# Side-chain replacements in a nanobody directed at a PAAR domain-containing protein

The target is a PAAR domain-containing protein from Spartinivicinus ruber.

Target sequence: MQPICLLGDSCTGHADFPPRNNTGSDHYLVINGRPVHCVGHGWADHCNPVPVCHAGVLAAGSAYMTVNGNAVARIGDPISCGSQVATGDSYWVLD

Starting nanobody, numbered sequentially along its chain: DVQLVESGGGLVQPGGSLRLSCAASESISSSINLAWYRQGPGEQRELVAVIKKDGRVHYADSVKGRFTISRDNAKNMVYLLMSNLRPEDTAVYYCNRLSSEPWGQGTQVTVSS

Backbone model:
């Protein structure tokens, strides 16, 4: 069971790229005032020291909750850049 | 697919109680997660309460201690017992699976001083 990821949550980073926040959400549904983050929603650019910069999108989410047909994000779900979702709402957990 | 139809809304004074009902068009299995949502005027839809297939329940912070979600699989019903109602609970209430589509018509709850 992993906490739901919402707009304003952060990722783990990967390799020499630091953690950063998501930017995309579903405007259709909120939980405790924060919009739900789903598969296909964006993550900010992050840069390594070279620099190389890239954005990301959530690549997979929960099989048990969708919004507008898109799976809802949880802590640990993969981001296209190789990061994982790192933060979420500890009360609202999904299988 | 199972259709879910909400009822039991109405006008109530602050501090009052209502029980909302959600009737399923077909047998609901204890294998699905069910939820109540609400949407107030000019607001985004909010997840209010969840009853999971394993019986665990979760509530939005704004309703904890006042609302109780339950299910009766024999009657194909899901309920939301609302107590100590406040004006900010005024909304159209929807019953659905955690897959948030499609939505029913909802049932209007109005808490008026």
């Amino acid at each position: 069971m992993q906490p739901i990821c919402l707009l304003g949550d952060s990722c783990t980073g990967h390799a020499d790229f630091p953690p950063r926040n998501n930017t995309g959400s579903d405007h259709y549904l909120v939980i405790n005032g924060r919009p739900v983050h789903c598969v296909g929603h964006g993550w900010a650019d992050h840069c390594n020291p070279v620099p190389v910069c890239h954005a990301g999108v959530l690549a997979a989410g929960s099989a048990y909750m969708t919004v507008n047909g898109n799976a809802v994000a949880r802590i640990g779900d993969p981001i296209s850049c190789g990061s994982q979702v790192a933060t979420g709402d500890s009360y609202w957990v999904l299988d | 697919d199972v259709q879910l139809v909400e009822s039991g809304g109405g006008l109530v004074q602050p501090g009052g109680s209502l029980r909302l009902s959600c009737a399923a068009s077909e047998s609901i299995s204890s294998s699905i997660n069910l939820a109540w949502y609400r949407q107030g005027p000019g607001e985004q839809r909010e997840l209010v309460a969840v009853i999971k297939k394993d019986g665990r329940v979760h509530y939005a912070d704004s309703v904890k201690g006042r609302f109780t979600i339950s299910r009766d699989n024999a009657k194909n019903m899901v309920y939301l017992l609302m107590s100590n109602l406040r004006p900010e609970d005024t909304a159209v209430y929807y019953c659905n699976r955690l897959s948030s589509e499609p939505w029913g018509q909802g049932t209007q709850v109005t808490v008026s001083s």

All structures and binding outcomes described here come from computational prediction, and none from measurement.

(1) The first variant changes histidine 58 to asparagine in CDR2 and serine 99 to threonine in CDR3. His58 hydrogen-bonds to the backbone of target Tyr91 and packs against Tyr91 and Trp92, while Ser99 only grazes target Thr66. The modelled interaction becomes much stronger, and this variant becomes the baseline. Asn58 makes the same contacts as the histidine, and Thr99 remains marginal, so the contacts do not explain the gain. A compact amide may fit better beside the target's aromatic rings, but neither replacement can be credited alone.

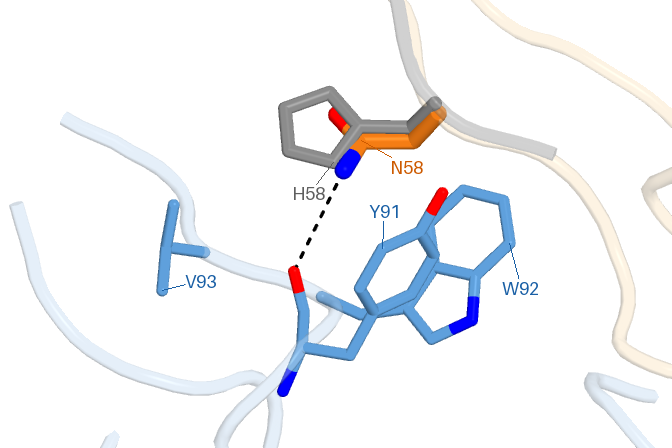
Histidine 58 to asparagine near target Tyr91, Trp92 and Val93, with the old side chain in gray, the new one in orange and target residues in blue. The close-ups each come from a single predicted structure, whose polar contacts are dashed; a bond that most other predictions lack is treated as absent in the text.

(2) Asparagine 58 to tyrosine is combined with leucine 98 to valine. Asn58 lies against target Tyr91 and Trp92; Leu98, in CDR3, packs on target Met65 and forms a backbone-to-backbone hydrogen bond with Thr66. The modelled interaction is far weaker, and no reliable binding pose emerges. Tyrosine may be too bulky for its site, or valine too short to cover Met65.

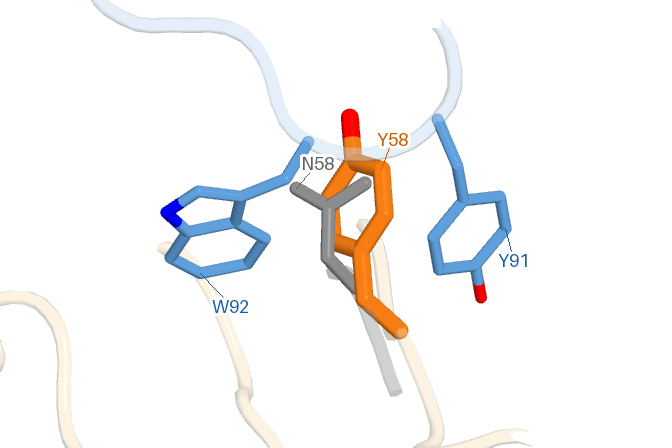
Asparagine 58 to tyrosine, with target Tyr91 and Trp92.

(3) In CDR3, leucine 98 to arginine accompanies glutamate 101 to tyrosine. The leucine rests on target Met65, and the glutamate hydrogen-bonds to the backbone of target Asn68. Together they weaken the modelled interaction greatly, leaving the nanobody's placement uncertain. A charged group is plausibly a poor partner for methionine, though the replacement at 101 may also contribute.

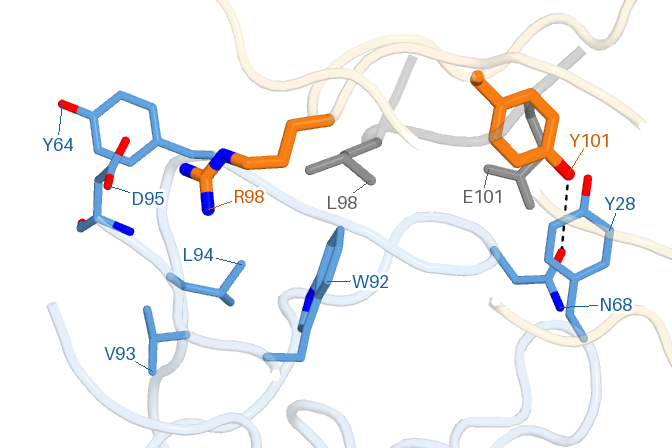
Leucine 98 to arginine and glutamate 101 to tyrosine, with target residues including Tyr64, Asn68, Trp92 and Leu94.

(4) This variant carries leucine 98 to alanine and serine 100 to asparagine. Both original residues hydrogen-bond to the backbone of target Thr66, and Leu98 also covers Met65. Again the modelled interaction is much weaker, with no dependable pose. Alanine removes most of the nonpolar surface at 98, a possible cause that cannot be separated from the effect of Asn100.

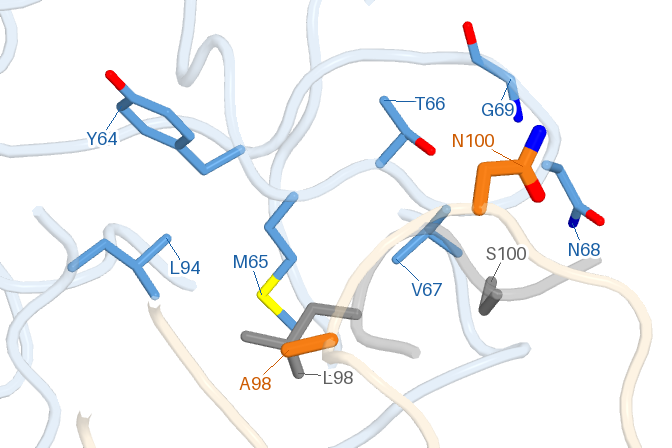
Leucine 98 to alanine and serine 100 to asparagine, with target residues including Met65, Thr66 and Asn68.

(5) Valine 50 to glycine, in CDR2, is paired with leucine 98 to isoleucine. Val50 packs on target Trp92 and Leu98 on target Met65. The modelled interaction weakens sharply, and the complex cannot be placed with confidence. Glycine would leave a gap beside the tryptophan, while isoleucine branches closer to the backbone than leucine does, so either nonpolar contact could suffer.

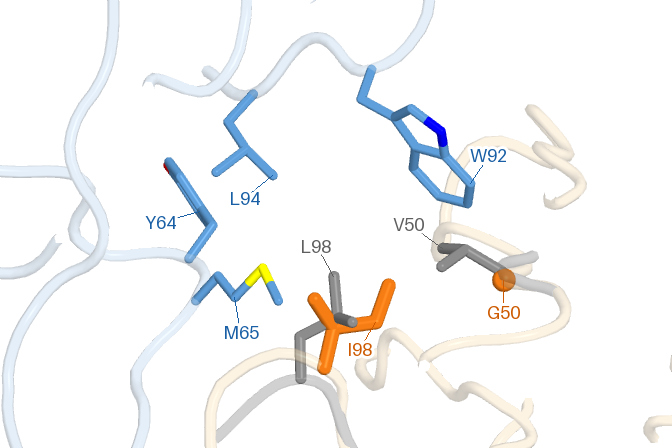
Leucine 98 to isoleucine and valine 50 to glycine, overlaid on the baseline's pose, with target Tyr64, Met65, Trp92 and Leu94.

(6) The only replacement here is valine 57 to proline, at a CDR2 position that just brushes target Tyr91. The modelled interaction gets weaker. Pro57 touches Tyr91 just as lightly, but the neighbouring nanobody residue Arg56 loses its packing on target Met1. Proline restricts the backbone and lacks an amide hydrogen, so it probably disturbs the local shape of CDR2.

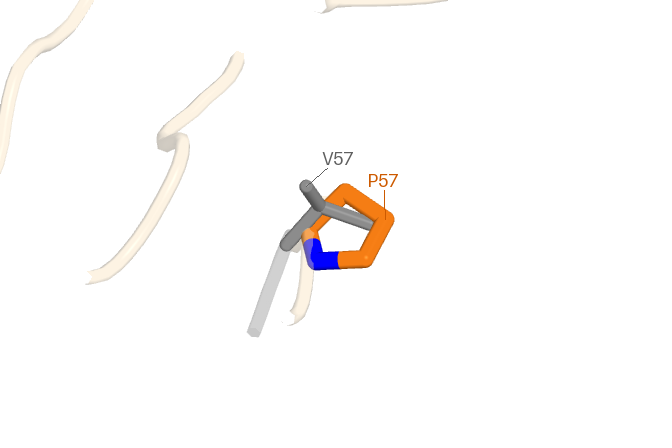
Valine 57 to proline, with no target residue near enough to be drawn.

(7) Serine 100 to arginine replaces the CDR3 residue that hydrogen-bonds to the backbone of target Thr66. The result is a weaker modelled interaction. Arg100 finds no persistent contact with the target, which suggests that a long, charged side chain brings bulk here with nothing to repay it.

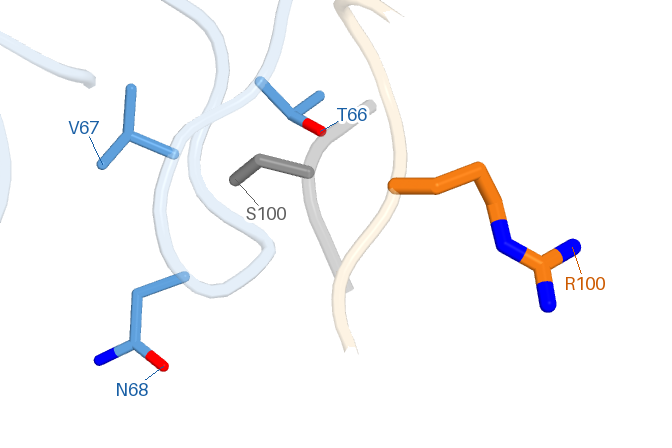
Serine 100 to arginine, with target Thr66, Val67 and Asn68.

(8) Valine 57 to isoleucine is made together with serine 100 to glycine. Val57 has only a faint contact with target Tyr91, and Ser100 has its hydrogen bond to target Thr66. The modelled interaction strengthens, and both replacements enter the baseline. Ile57 still only skims Tyr91, and Gly100 has no steady target contact. The serine's bond is thus dispensable in this setting, and its loss is unlikely to be the whole explanation for the arginine result. Glycine may let CDR3 relax, or isoleucine may support CDR2, but the contacts establish neither.

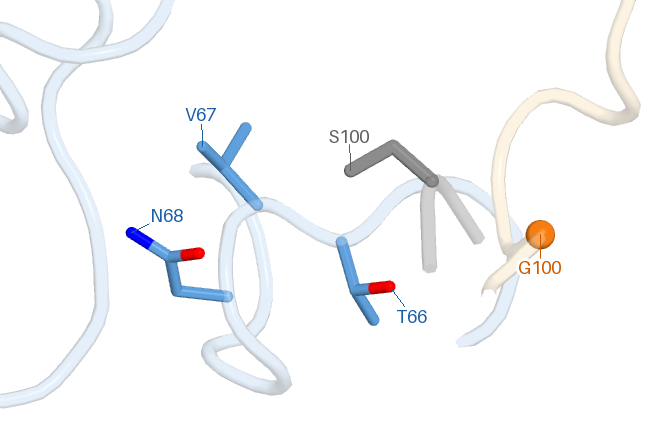
Serine 100 to glycine, with target Thr66, Val67 and Asn68.

(9) Two CDR2 replacements follow, arginine 56 to glutamate and asparagine 58 to aspartate. Arg56 packs on target Met1, and Asn58 hydrogen-bonds to the backbone of target Tyr91. The modelled interaction becomes far weaker and yields no trustworthy pose. Aspartate resembles asparagine in shape but cannot ordinarily donate a side-chain hydrogen bond. Added negative charge may also be unwelcome near the target's C-terminal segment, which ends in Asp95.

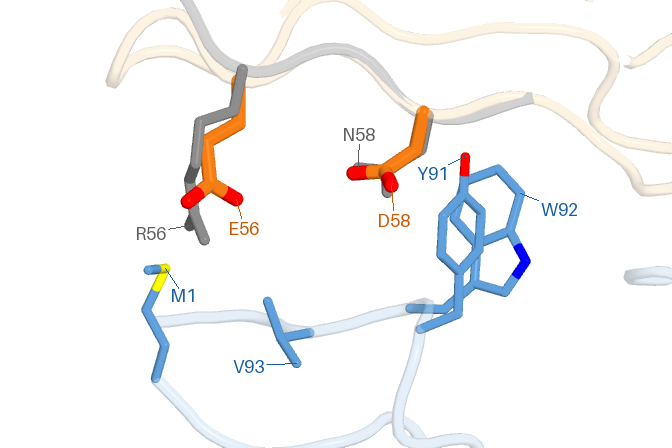
Asparagine 58 to aspartate and arginine 56 to glutamate, overlaid on the baseline's pose, with target Met1, Tyr91, Trp92 and Val93.

(10) Isoleucine 57 to alanine and tyrosine 59 to serine alter the residues flanking Asn58. Ile57 hardly meets target Tyr91, whereas Tyr59 hydrogen-bonds to it through the nanobody's backbone. A large weakening of the modelled interaction follows, without a well-defined pose. Serine could in principle keep that backbone bond, so the likelier cause is that smaller side chains give this stretch of CDR2 less structural support.

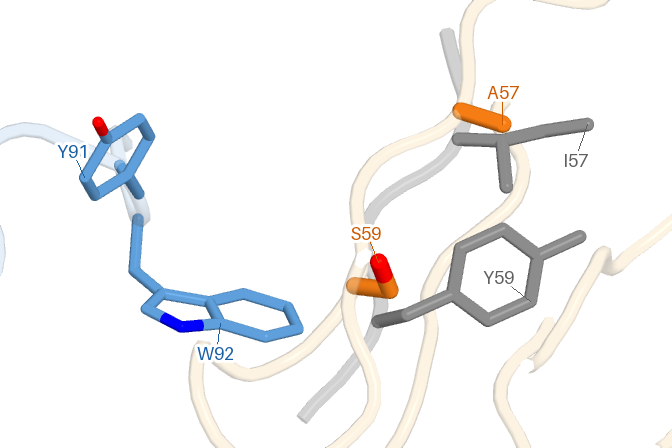
Tyrosine 59 to serine and isoleucine 57 to alanine, with target Tyr91 and Trp92.

(11) Lysine 52 to methionine is tested with asparagine 58 to tyrosine. These CDR2 residues hydrogen-bond to the target backbone, Lys52 at Val93 and Asn58 at Tyr91. The modelled interaction is much weaker, and the binding pose is unresolved. Methionine cannot donate the lysine's bond, but Tyr58 is shared with variant 2, making crowding at 58 a reasonable suspect in both.

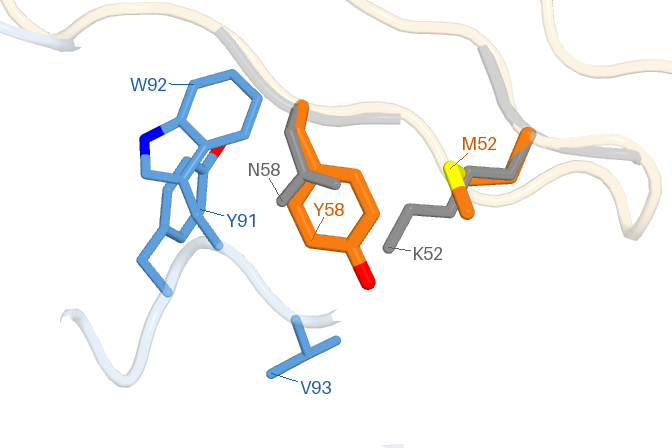
Asparagine 58 to tyrosine and lysine 52 to methionine, overlaid on the baseline's pose, with target Tyr91, Trp92 and Val93.

(12) Asparagine 58 to isoleucine and leucine 98 to methionine affect the contact with target Tyr91 and Trp92 and the contact with target Met65, respectively. This pair leaves the modelled interaction far weaker, with no credible placement. Isoleucine has no polar group to offer the Tyr91 backbone, and flexible methionine may pack less snugly than leucine. Either could be responsible.

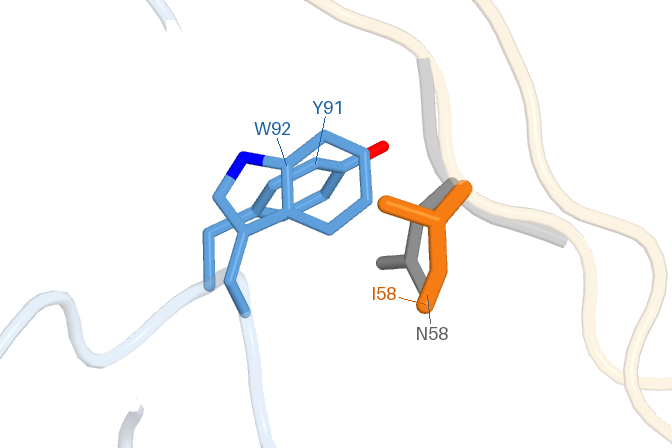
Asparagine 58 to isoleucine, overlaid on the baseline's pose, with target Tyr91 and Trp92.

(13) This variant combines asparagine 58 to aspartate with tyrosine 59 to lysine, replacing adjacent residues that both hydrogen-bond to target Tyr91. The modelled interaction weakens greatly. Asp58 still packs on target Trp92 but now bonds to the backbone of Val93, and Lys59 merely grazes Trp92. In the framework, Asp61 loses its hydrogen bond to target Asn32, and Lys64 its packing on target Tyr91. The segment appears to slip away from Tyr91, taking nearby contacts with it.

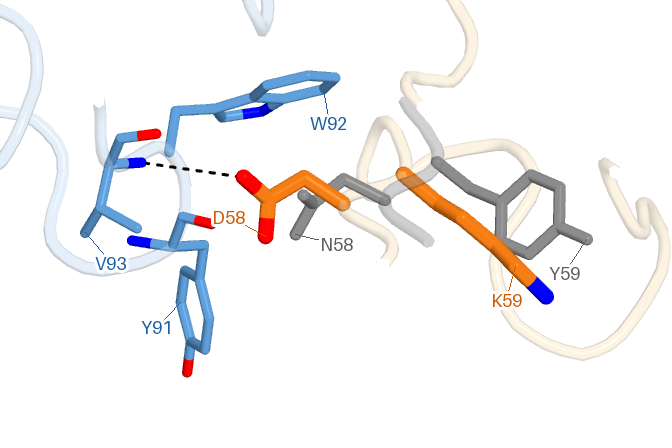
Asparagine 58 to aspartate and tyrosine 59 to lysine, with target Tyr91, Trp92 and Val93.

(14) Asparagine 58 to aspartate is next joined by tyrosine 59 to tryptophan, at the same pair of positions bonded to target Tyr91. Here too the modelled interaction is far weaker, and no pose is convincing. Asp58 has now accompanied a large loss with three different partners, which points to the aspartate, although it is never tested alone.

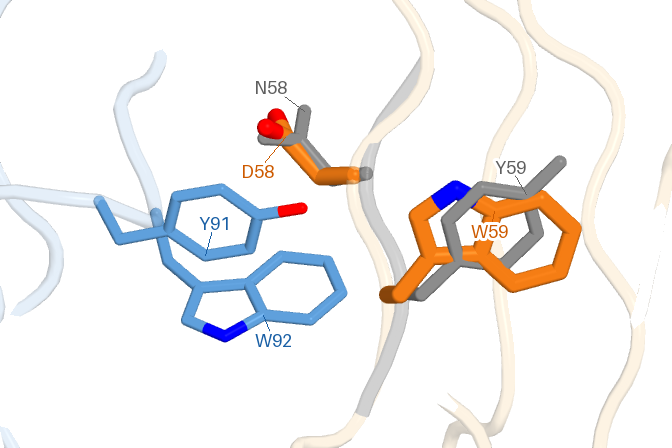
Asparagine 58 to aspartate and tyrosine 59 to tryptophan, overlaid on the baseline's pose, with target Tyr91 and Trp92.

(15) Lysine 52 to histidine is made by itself, replacing the residue that hydrogen-bonds to the backbone of target Val93. The modelled interaction gets stronger, and His52 is carried into the baseline. The histidine only lightly touches Val93, so the lysine's bond is not required and the benefit may be indirect. In this model, nanobody Arg56 bonds to the Val93 backbone, and nanobody Lys53 engages target Tyr64 and Asp95. Both features are absent from the starting design, and a shorter residue at 52 may help accommodate them.

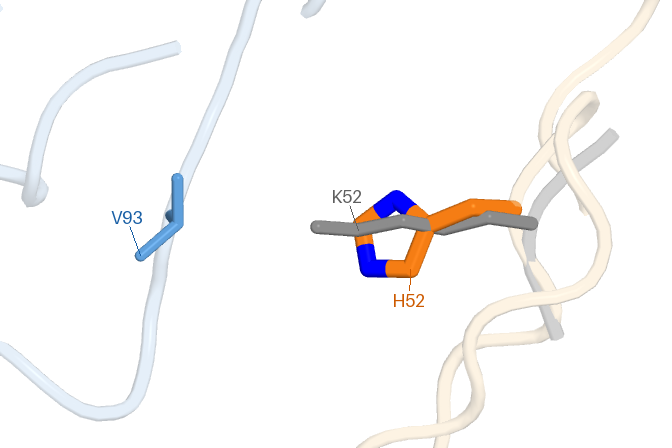
Lysine 52 to histidine, with target Val93.

(16) Tyrosine 59 to leucine alters the residue whose backbone hydrogen-bonds to target Tyr91. The modelled interaction is essentially unchanged, and the baseline keeps its tyrosine. Leu59 preserves the bond, as expected for a main-chain contact. The aromatic ring therefore seems unnecessary, at least when another sizeable nonpolar side chain takes its place.

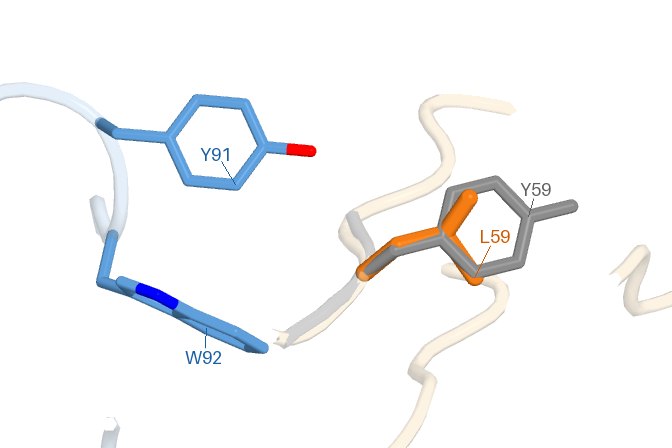
Tyrosine 59 to leucine, with target Tyr91 and Trp92.

(17) Valine 50 to tyrosine is combined with glutamate 101 to arginine. Val50 packs on target Trp92, while Glu101 no longer has a stable target contact in the baseline. The modelled interaction becomes much weaker, and the pose is uncertain. Tyrosine probably overfills the space beside Trp92, although an indirect effect of reversing the charge at 101 cannot be excluded.

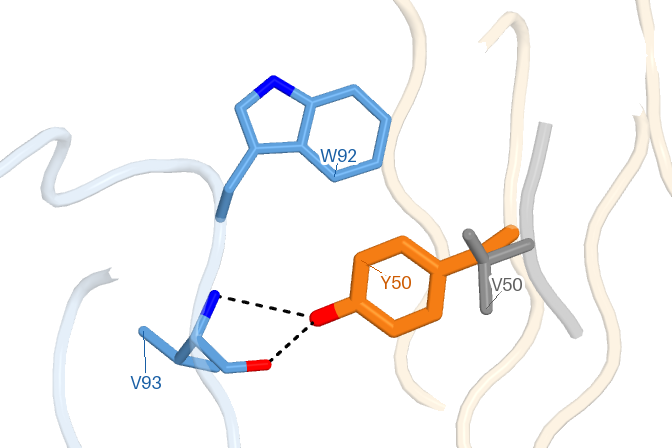
Valine 50 to tyrosine, with target Trp92 and Val93.

The best design overall is variant 15, whose modelled interaction is far stronger than that of the starting nanobody and whose interface is confidently predicted. It carries lysine 52 to histidine, valine 57 to isoleucine, histidine 58 to asparagine, serine 99 to threonine and serine 100 to glycine.

Final sequence: DVQLVESGGGLVQPGGSLRLSCAASESISSSINLAWYRQGPGEQRELVAVIHKDGRINYADSVKGRFTISRDNAKNMVYLLMSNLRPEDTAVYYCNRLTGEPWGQGTQVTVSS

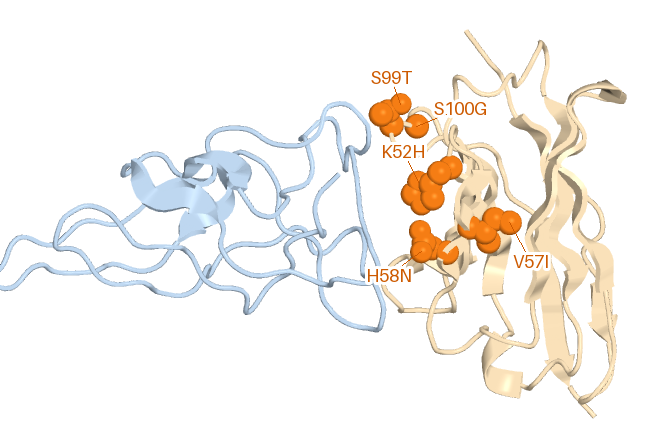
The whole final complex, with the target in pale blue, the nanobody in pale orange and the side chains that differ from the start as orange spheres.

The predictions favor a binder that pairs with the target's exposed backbone and fits closely against the nonpolar side chains beside it. Framework residues Tyr37, Gln44, Arg45, Glu46 and Leu47 lie along target His27 to Ile31, with Arg45 and Leu47 forming main-chain bonds, while Asp61 holds target Asn32. These positions are never varied, so their importance is inferred from the structure alone.

Around target Tyr91 and Trp92, the favored residues are a compact, neutral hydrogen-bond donor at 58, here asparagine, and a modest nonpolar side chain at 50, here valine. Position 59 bonds through its backbone and accepts tyrosine or leucine, and histidine is preferred to lysine at 52. Nanobody Arg56 reaches target Met1 and Val93, and Lys53 forms a salt bridge with target Asp95. In CDR3, Leu98 packs on target Met65 and pairs with the Thr66 backbone, Thr99 rests on target Tyr64, and position 100 appears to suit a small residue.

The predictions disfavor proline at 57 and arginine at 100, each tested alone. They also argue against aspartate, tyrosine or isoleucine at 58, glycine or tyrosine at 50, and every tested substitute for Leu98, with the caution that these replacements always come paired with another.